Mutants of a minibinder against a bacterial thiamine pyrophosphate enzyme domain

A phenylalanine on a helix marked the binding site on the target, a bacterial thiamine pyrophosphate (TPP) enzyme N-terminal TPP-binding domain-containing protein. The binder was a helical miniprotein of 63 residues. All structures here were modeled, and every effect on binding is a prediction, not a measurement.

Target sequence: MDSKKAAQVIVQGLKKAGIDFVATLPDLKVVEVIGAVDGDPEIKHVPLCREEEGVGICAGAYLTGKKTALLMQNGVLLNSCNGLTTTCLQFQIPILLLVYYAGDFGDRGFTTVGSVTEPVLQGLGIRTYVLRKTEEVEEALRGAQILAEDSRRPVAVLLTKSVLGVK

Starting binder sequence: GPEEEREAAFQVFALSFAEKKANNGKLDSQKVKRAFKRRAPNLYAILAGQSGGKVLDFFISLR

This is the structural model for those sequences.
């Protein structure tokens, strides 16, 4: 599936899950998803320049009544662990974490980041779904958002290159 | 506890948005900050400390 079609599937999955607020951190592998989010009038898109702001922005938006997702690379997720702990886990705040899984199978240059991503999430007690086919997106986002809201905790959905339709 | 602070923060923002609508779209951000700090002091401290207060300023004006 090409990256533009994959991005539309992801954005439609977010909307069907009830997401109306998406904060994004730039990464070349998610540029089509960022563009599709930015172009959707039903979603408030917040492009971020500083990776440490994402968790706080989404937590604050949730307090104002938004249903939030945070789109980032897994390297950025590693930098977000303190905020996830001290804000979201402590104060029981749901965020749908959309994480580009760099350093997954066959990916050069990020293998160390890739190898620690799932263990770190497991150590924080964050339920995690790894998606490998774009066809899995709609049901996974729906289920992850239900779990996040019901448990009042962040839930992670890891997006592989195959899901994103990128190389 | 943290659960009570989260619920108190929800109430602060719900009231502030109702007052904004009743006050011709005007939001008194300092009043909102004081109520948030009073009702949810630990959650306020974490969020108000981020990016020199810019994170707090952003989501207070979100609606």
């Amino acid at each position: 599936m090409d990256s533009k079609k994959a991005a539309q599937v992801i954005v439609q999955g977010l909307k069907k899950a009830g997401i109306d607020f998406v904060a994004t951190l730039p990464d070349l592998k998610v540029v089509e998803v960022i563009g599709a989010v930015d172009g959707d009038p039903e979603i408030k898109h917040v492009p971020l320049c500083r990776e440490e702001e994402g968790v706080g922005i989404c937590a604050g938006a949730y307090l104002t009544g938004k249903k939030t997702a945070l789109l980032m690379q897994n390297g950025v997720l590693l930098n977000s662990c303190n905020g996830l702990t001290t804000t979201c886990l402590q104060f029981q705040i749901p965020i749908l974490l959309l994480v580009y899984y760099a350093g997954d199978f066959g990916d050069r240059g990020f293998t160390t980041v890739g190898s620690v991503t799932e263990p770190v999430l497991q150590g924080l007690g964050i339920r995690t779904y790894v998606l490998r086919k774009t066809e899995e997106v709609e049901e996974a986002l729906r289920g992850a958002q239900i779990l996040a809201e019901d448990s009042r905790r962040p839930v992670a959905v890891l997006l592989t290159k195959s899901v994103l339709g990128v190389k | 506890g943290p659960e009570e602070e989260r619920e108190a923060a929800f109430q602060v923002f719900a009231l502030s948005f109702a007052e904004k609508k009743a006050n011709n779209g005007k939001l008194d951000s300092q009043k909102v900050k004081r109520a948030f700090k009073r009702r949810a002091p630990n959650l306020y401290a974490i969020l108000a400390g981020q990016s020199g207060g810019k994170v707090l300023d952003f989501f207070i004006s979100l609606r």

Binder helices 1 and 3 lay against target Leu63 and Phe91, while helix 4 covered target Phe21 and the stretch from Glu53 to Ala61. Each mutant was made from, and compared with, the best design so far. Mutations always refer to the binder.

The first mutant was Ala14→Lys/Phe59→Thr. Binder Ala14 had no stable contact with the target, and Phe59 rested on target Gly60. With both mutations made, predicted binding stayed about the same, and the starting design was retained. Lys14 found no partner, and Thr59 still reached Gly60, suggesting that this contact did not require a large ring.

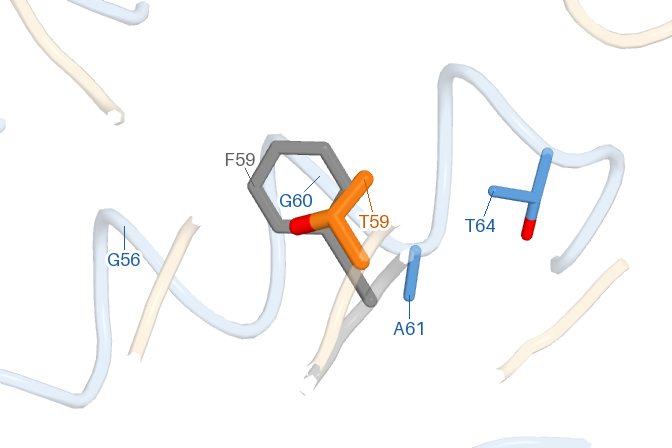
Phe59→Thr near target Gly60 and Thr64, with the old side chain in gray, the new one in orange and target residues in blue. Only one of the repeated predictions is pictured each time, with dashes for its possible hydrogen bonds; a bond that most other predictions lack is treated as absent in the text.

Phe13→Tyr/Ile46→Lys altered a ring that touched target Leu63 and Thr64 and an isoleucine that touched target Thr86 and Phe91. When introduced, the pair severely impaired predicted binding. The mutant could not be placed reliably on the target. Burying a hydroxyl or a charge among nonpolar groups may have been costly, but the two effects were not separated.

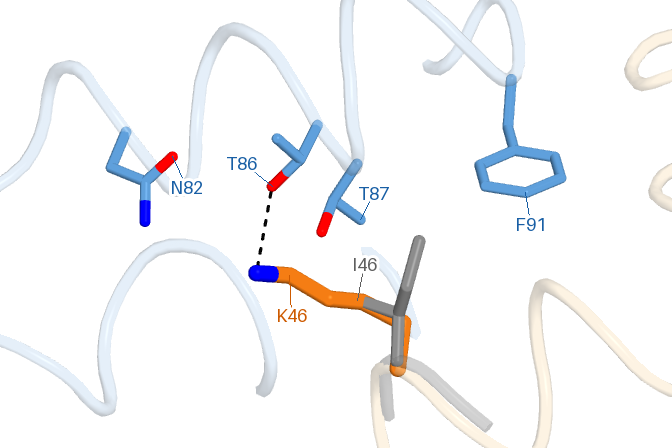
Ile46→Lys with target Asn82, Thr86, Thr87 and Phe91.

In Phe10→Lys/Phe58→Ile, the first ring had contacted target Tyr62 and Leu63, and the second target Phe21, Val46 and Ile57. Computed binding was on par with that of the starting design, which was kept. The pose differed, however: Lys10 met target Pro26 and formed a salt bridge with Glu51, while Ile58 touched target Val31. The tie therefore said little about what either ring contributed at the original site.

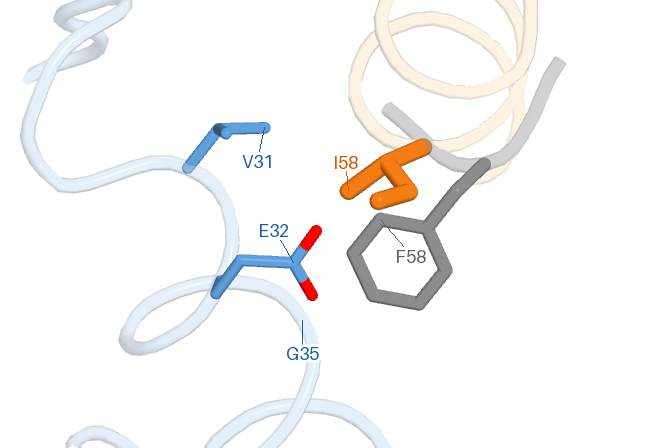
Phe58→Ile near target Val31, Glu32 and Gly35, with the old binder overlaid on the new pose.

Leu62→Phe enlarged a side chain lying against target Phe21, Ala61 and Lys66. With this mutation, predicted binding went down. The new ring retained only the contact with Phe21, which binder Phe58 no longer reached. The two binder rings probably competed for a surface that leucine had been able to share.

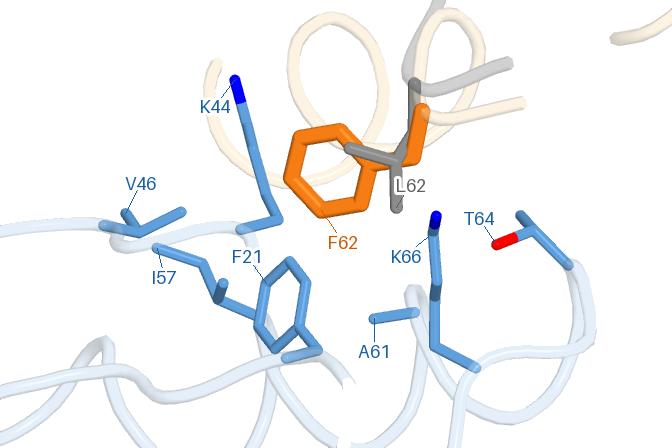
Leu62→Phe among target Phe21, Ala61 and Lys66.

Phe10→Ile replaced the helix 1 ring on target Tyr62 and Leu63 with a branched aliphatic group. Its introduction improved predicted binding, and it was carried forward. Ile10 kept the same partners, and binder Arg6, a helical turn away, now also lay against target Tyr62. The smaller side chain may have made room for the arginine while preserving nonpolar contact.

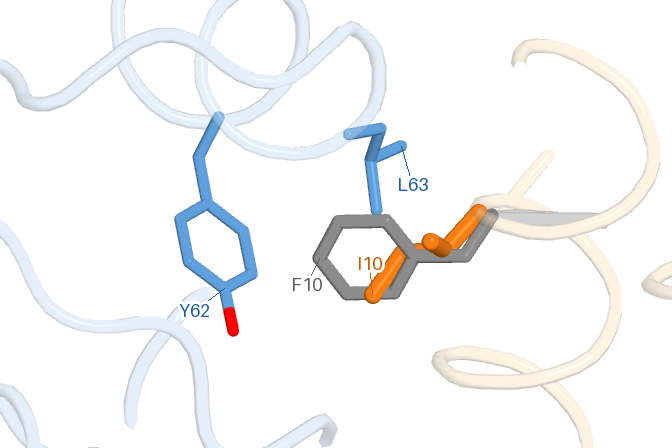
Phe10→Ile beside target Tyr62 and Leu63.

Ile10→Trp/Phe59→Asn changed that isoleucine on target Tyr62 and Leu63 together with the ring over target Gly60. Modeled binding was far worse than that of the best design so far, and no dependable pose emerged. Tryptophan may have crowded helix 1, or the asparagine amide may have been buried without a hydrogen-bond partner.

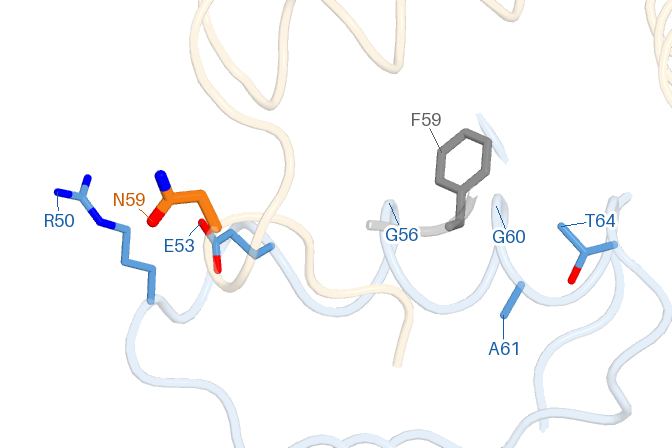
Phe59→Asn near target Gly56, Gly60 and Thr64, with the mutant overlaid on the earlier design's pose.

Phe59→Thr was next made alone, again removing the ring from target Gly60. Predicted binding held roughly level, and the mutant was not adopted. Thr59 maintained the contact, and binder Leu62 gained one with target Thr64. Glycine leaves the helix backbone exposed, and threonine, with its methyl group, apparently covered it about as well as phenylalanine.

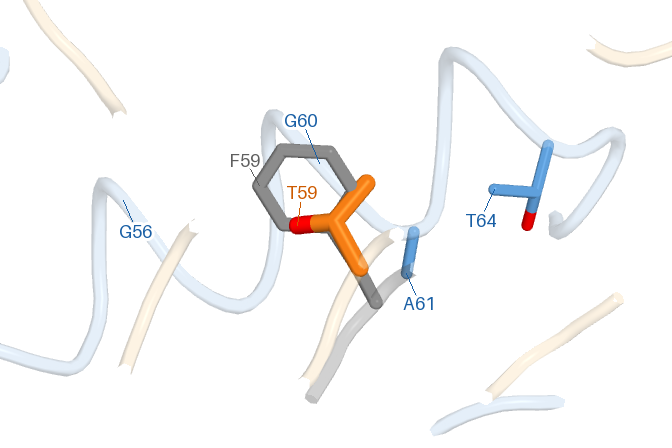
Phe59→Thr with target Gly56, Gly60, Ala61 and Thr64.

Leu43→Phe affected a helix 3 residue seated against target Leu63 and Phe91. Once introduced, it greatly impaired predicted binding. The ring kept those neighbors and added target Thr87 and Ile93, but binder Asn42 lost target Phe91, and binder Arg6 traded a hydrogen bond to target Gln92 for one to Tyr62. Despite touching more of the target, the bulkier residue probably disturbed the fit around it.

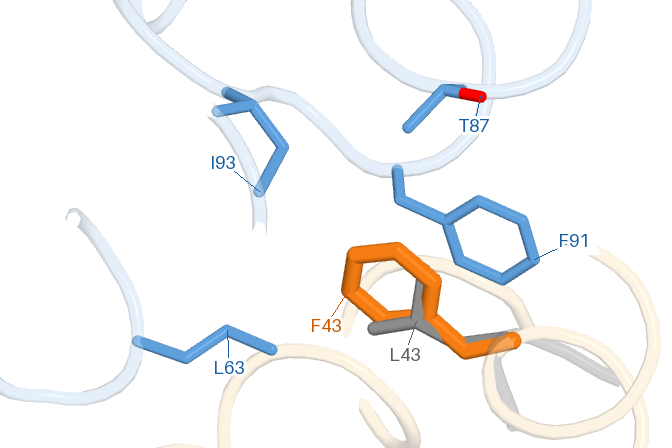
Leu43→Phe among target Leu63, Thr87, Phe91 and Ile93.

Glu3→Asp/Phe36→Leu shortened a glutamate that leaned on target Gln92 and a helix 2 residue that only grazed target Leu63. Computed binding fell far below that of the best design so far. Asp3 hydrogen-bonded to Gln92, while binder Arg6 lost its hydrogen bonds to that residue and its contact with target Tyr62. Leu36 made no lasting target contact. Aspartate may have displaced the arginine, or leucine may have loosened the binder's core.

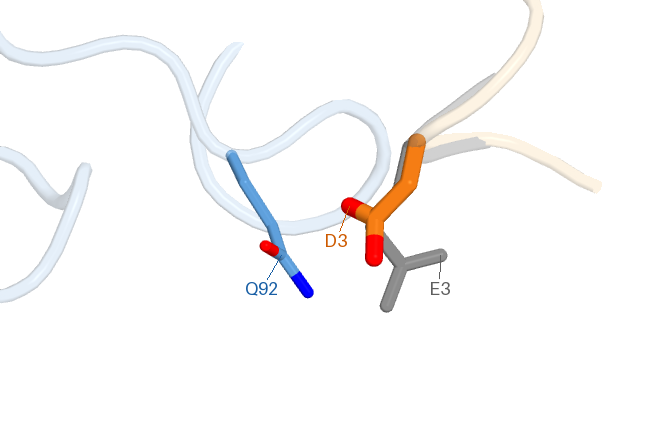
Glu3→Asp beside target Gln92.

Ile10→Thr/Leu43→Arg replaced residues that both touched target Leu63, the first also meeting Tyr62 and the second Phe91. With these mutations, predicted binding dropped sharply, and the binder's position became uncertain. A charged arginine in such nonpolar surroundings was a plausible cause, although the more polar residue at position 10 could have contributed.

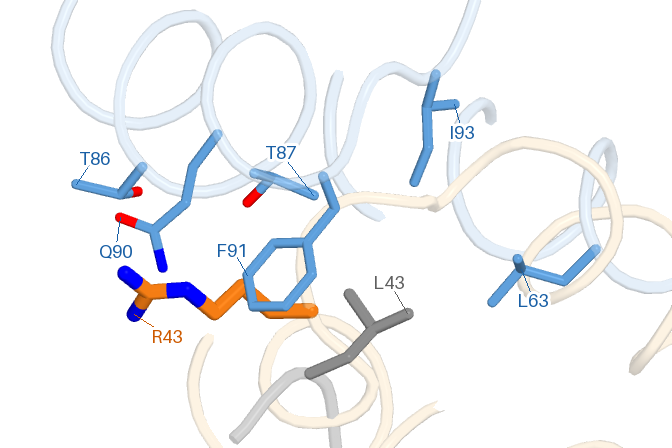
Leu43→Arg near target Leu63, Thr87 and Phe91, with the mutant superposed on the earlier design's pose.

In Glu5→Met/Ser51→Lys, the glutamate had lain against target Phe91, and the loop serine had hydrogen-bonded to target Glu53. Introducing the pair strongly impaired modeled binding. No trustworthy pose was available to explain the result. Although opposite in charge to Glu53, lysine may have been too long to replace serine there, but the methionine could not be excluded as a cause.

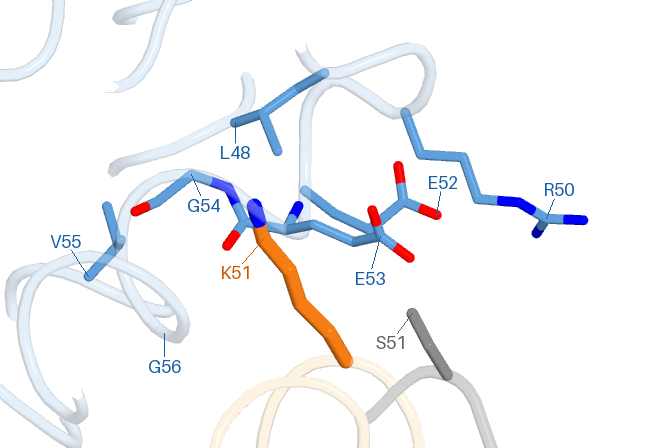
Ser51→Lys near target Arg50, Glu52 and Glu53, with the mutant superposed on the earlier design's pose.

Val55→Gln changed a helix 4 residue nestled against target Glu53, Gly56 and Ile57. Predicted binding was much worse than that of the best design so far. Gln55 gave up that packing for a hydrogen bond to the backbone of target Glu52. Binder Phe58 lost target Val46, and binder Arg63 lost its hydrogen bond to the backbone of target Thr64. The longer, polar side chain seemed to have unseated helix 4.

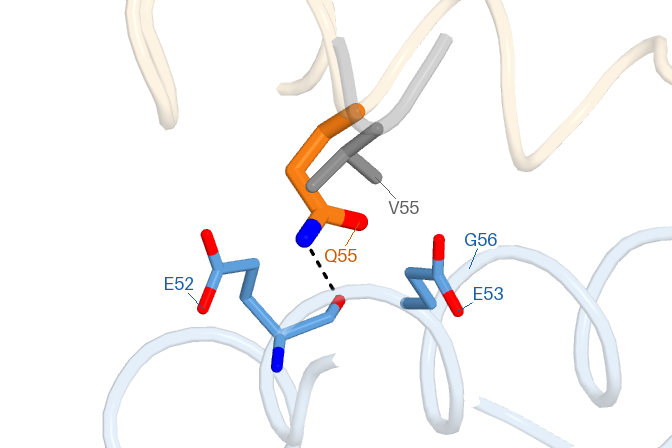
Val55→Gln near target Glu52, Glu53 and Gly56, with the old binder overlaid on the new pose.

Arg6→Leu removed a side chain that touched target Tyr62, Gln92, Ile93 and Arg152 and hydrogen-bonded to Gln92 and the backbone of Phe91 and Gln92. With this mutation, predicted binding went down steeply. Leu6 reached only Gln92, and binder Ile10 and Asn42 lost target Tyr62 and Phe91, respectively. Arginine's reach and hydrogen bonding apparently outweighed any repulsion from target Arg152.

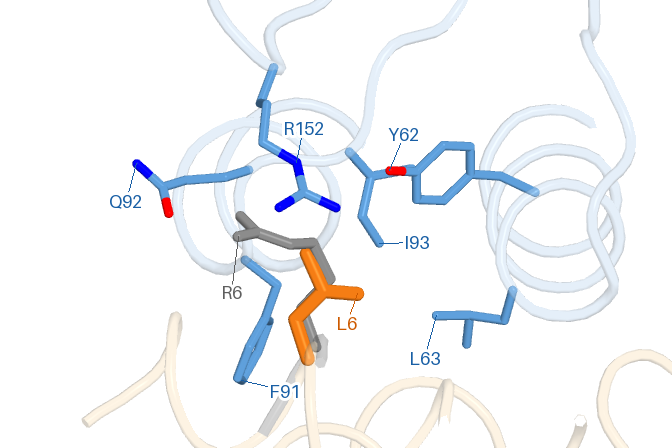
Arg6→Leu among target Tyr62, Phe91, Gln92 and Arg152.

Phe17→Lys/Phe59→Thr replaced a helix 1 ring with no persistent target contact, along with the ring on target Gly60. When introduced together, the mutations improved predicted binding, and both were carried forward. Lys17 hydrogen-bonded to the backbone of target Thr64 in place of binder Arg63, which no longer sat near the like charge of target Lys66. Thr59 stayed on Gly60, and binder Ile46 and Leu62 gained target Thr87 and Thr64, respectively. Because Phe59→Thr alone had been neutral in the same background, the lysine probably supplied the gain, perhaps in cooperation with the threonine.

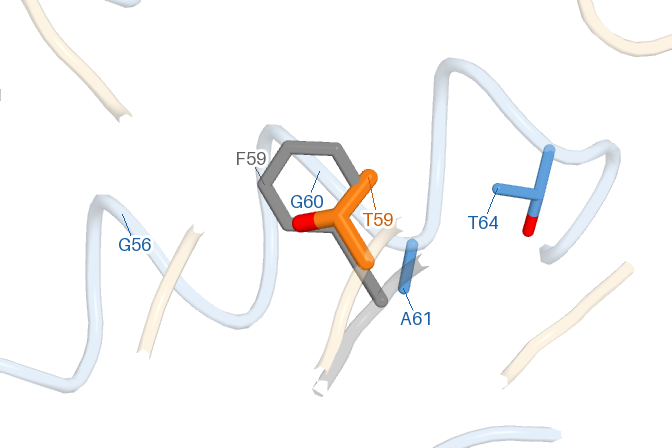
Phe59→Thr facing target Gly56, Gly60, Ala61 and Thr64.

Pro2→Ile/Arg6→Leu exchanged a proline on target Gln90 and Phe91 and the arginine that spanned target Tyr62, Phe91 to Ile93, and Arg152. Computed binding was worse than that of the best design so far. Ile2 kept the proline's partners, but Leu6 touched only Gln92 and Ile93, with no backbone hydrogen bond. Binder Phe36 gained target Leu63, while binder Leu47 lost target Gly56. Given the earlier single mutant, the missing arginine was the likelier cause.

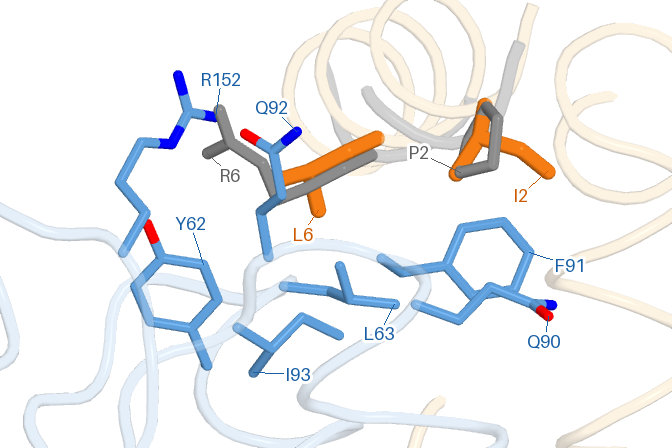
Pro2→Ile/Arg6→Leu with target Tyr62, Gln90, Phe91, Gln92 and Ile93.

Glu7→Lys reversed the charge of a residue that just brushed target Arg152. Its introduction had little effect on predicted binding, and it was not kept. Lys7 made no consistent target contact, and binder Arg6 ceased to pack against Arg152. Position 7 was probably too peripheral for its charge to matter much.

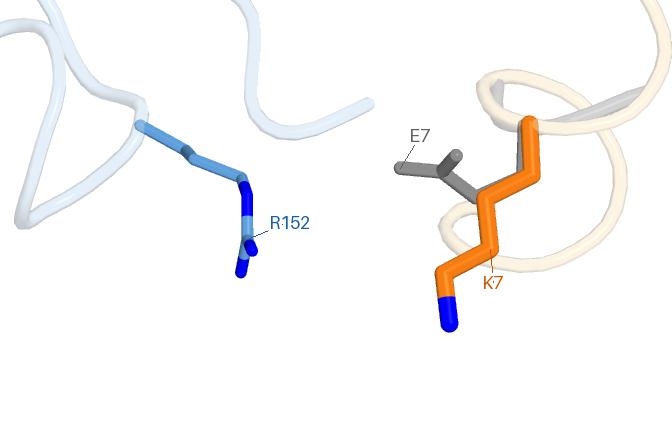
Glu7→Lys near target Arg152.

Arg63→Leu changed the binder's C-terminal residue, which by then had no stable target contact. Predicted binding was better than that of the best design so far, and the mutation was kept. The new leucine settled against target Thr64. With binder Lys17 supplying the backbone hydrogen bond there, nonpolar packing was presumably more useful than an unpaired charge.

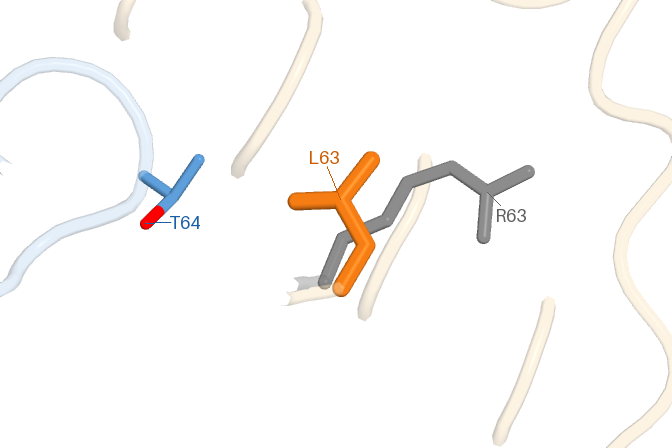
Arg63→Leu beside target Thr64.

The best design overall carried Phe10→Ile/Phe17→Lys/Phe59→Thr/Arg63→Leu. It was predicted to bind far better than the starting design, and its interface was modeled with confidence.

Final binder sequence: GPEEEREAAIQVFALSKAEKKANNGKLDSQKVKRAFKRRAPNLYAILAGQSGGKVLDFTISLL

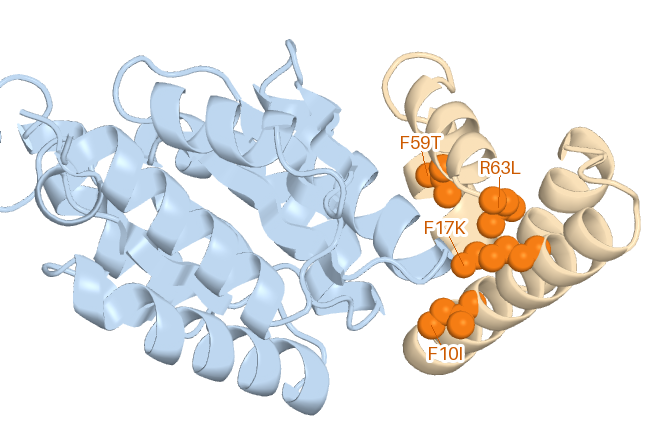
The final complex, with the target in pale blue, the binder in pale orange and side chains that differ from the start as orange spheres.

Taken together, the predictions favored a closely fitted nonpolar interface edged with hydrogen bonds. Target Tyr62, Leu63 and Phe91 were covered by binder Ala9, Ile10, Phe13, Leu43 and Ile46, with aliphatic side chains preferred to phenylalanine at positions 10 and 43. On helix 4, a compact Val55 suited target Gly56 and Ile57, binder Phe58 and Leu62 shared target Phe21, and position 59 accepted threonine or phenylalanine. At the edges, the models favored arginine at binder position 6 for the backbone of target Gln92, and lysine at 17 with leucine at 63 for target Thr64. Binder Ser51 and Glu3 paired with target Glu53 and Arg152, respectively, although neither was mutated alone.

The predictions argued against phenylalanine at binder positions 43 and 62, a long polar side chain at 55, and leucine in place of Arg6. Less certainly, because the evidence came from double mutants, they also disfavored positive charges at binder positions 43, 46 and 51.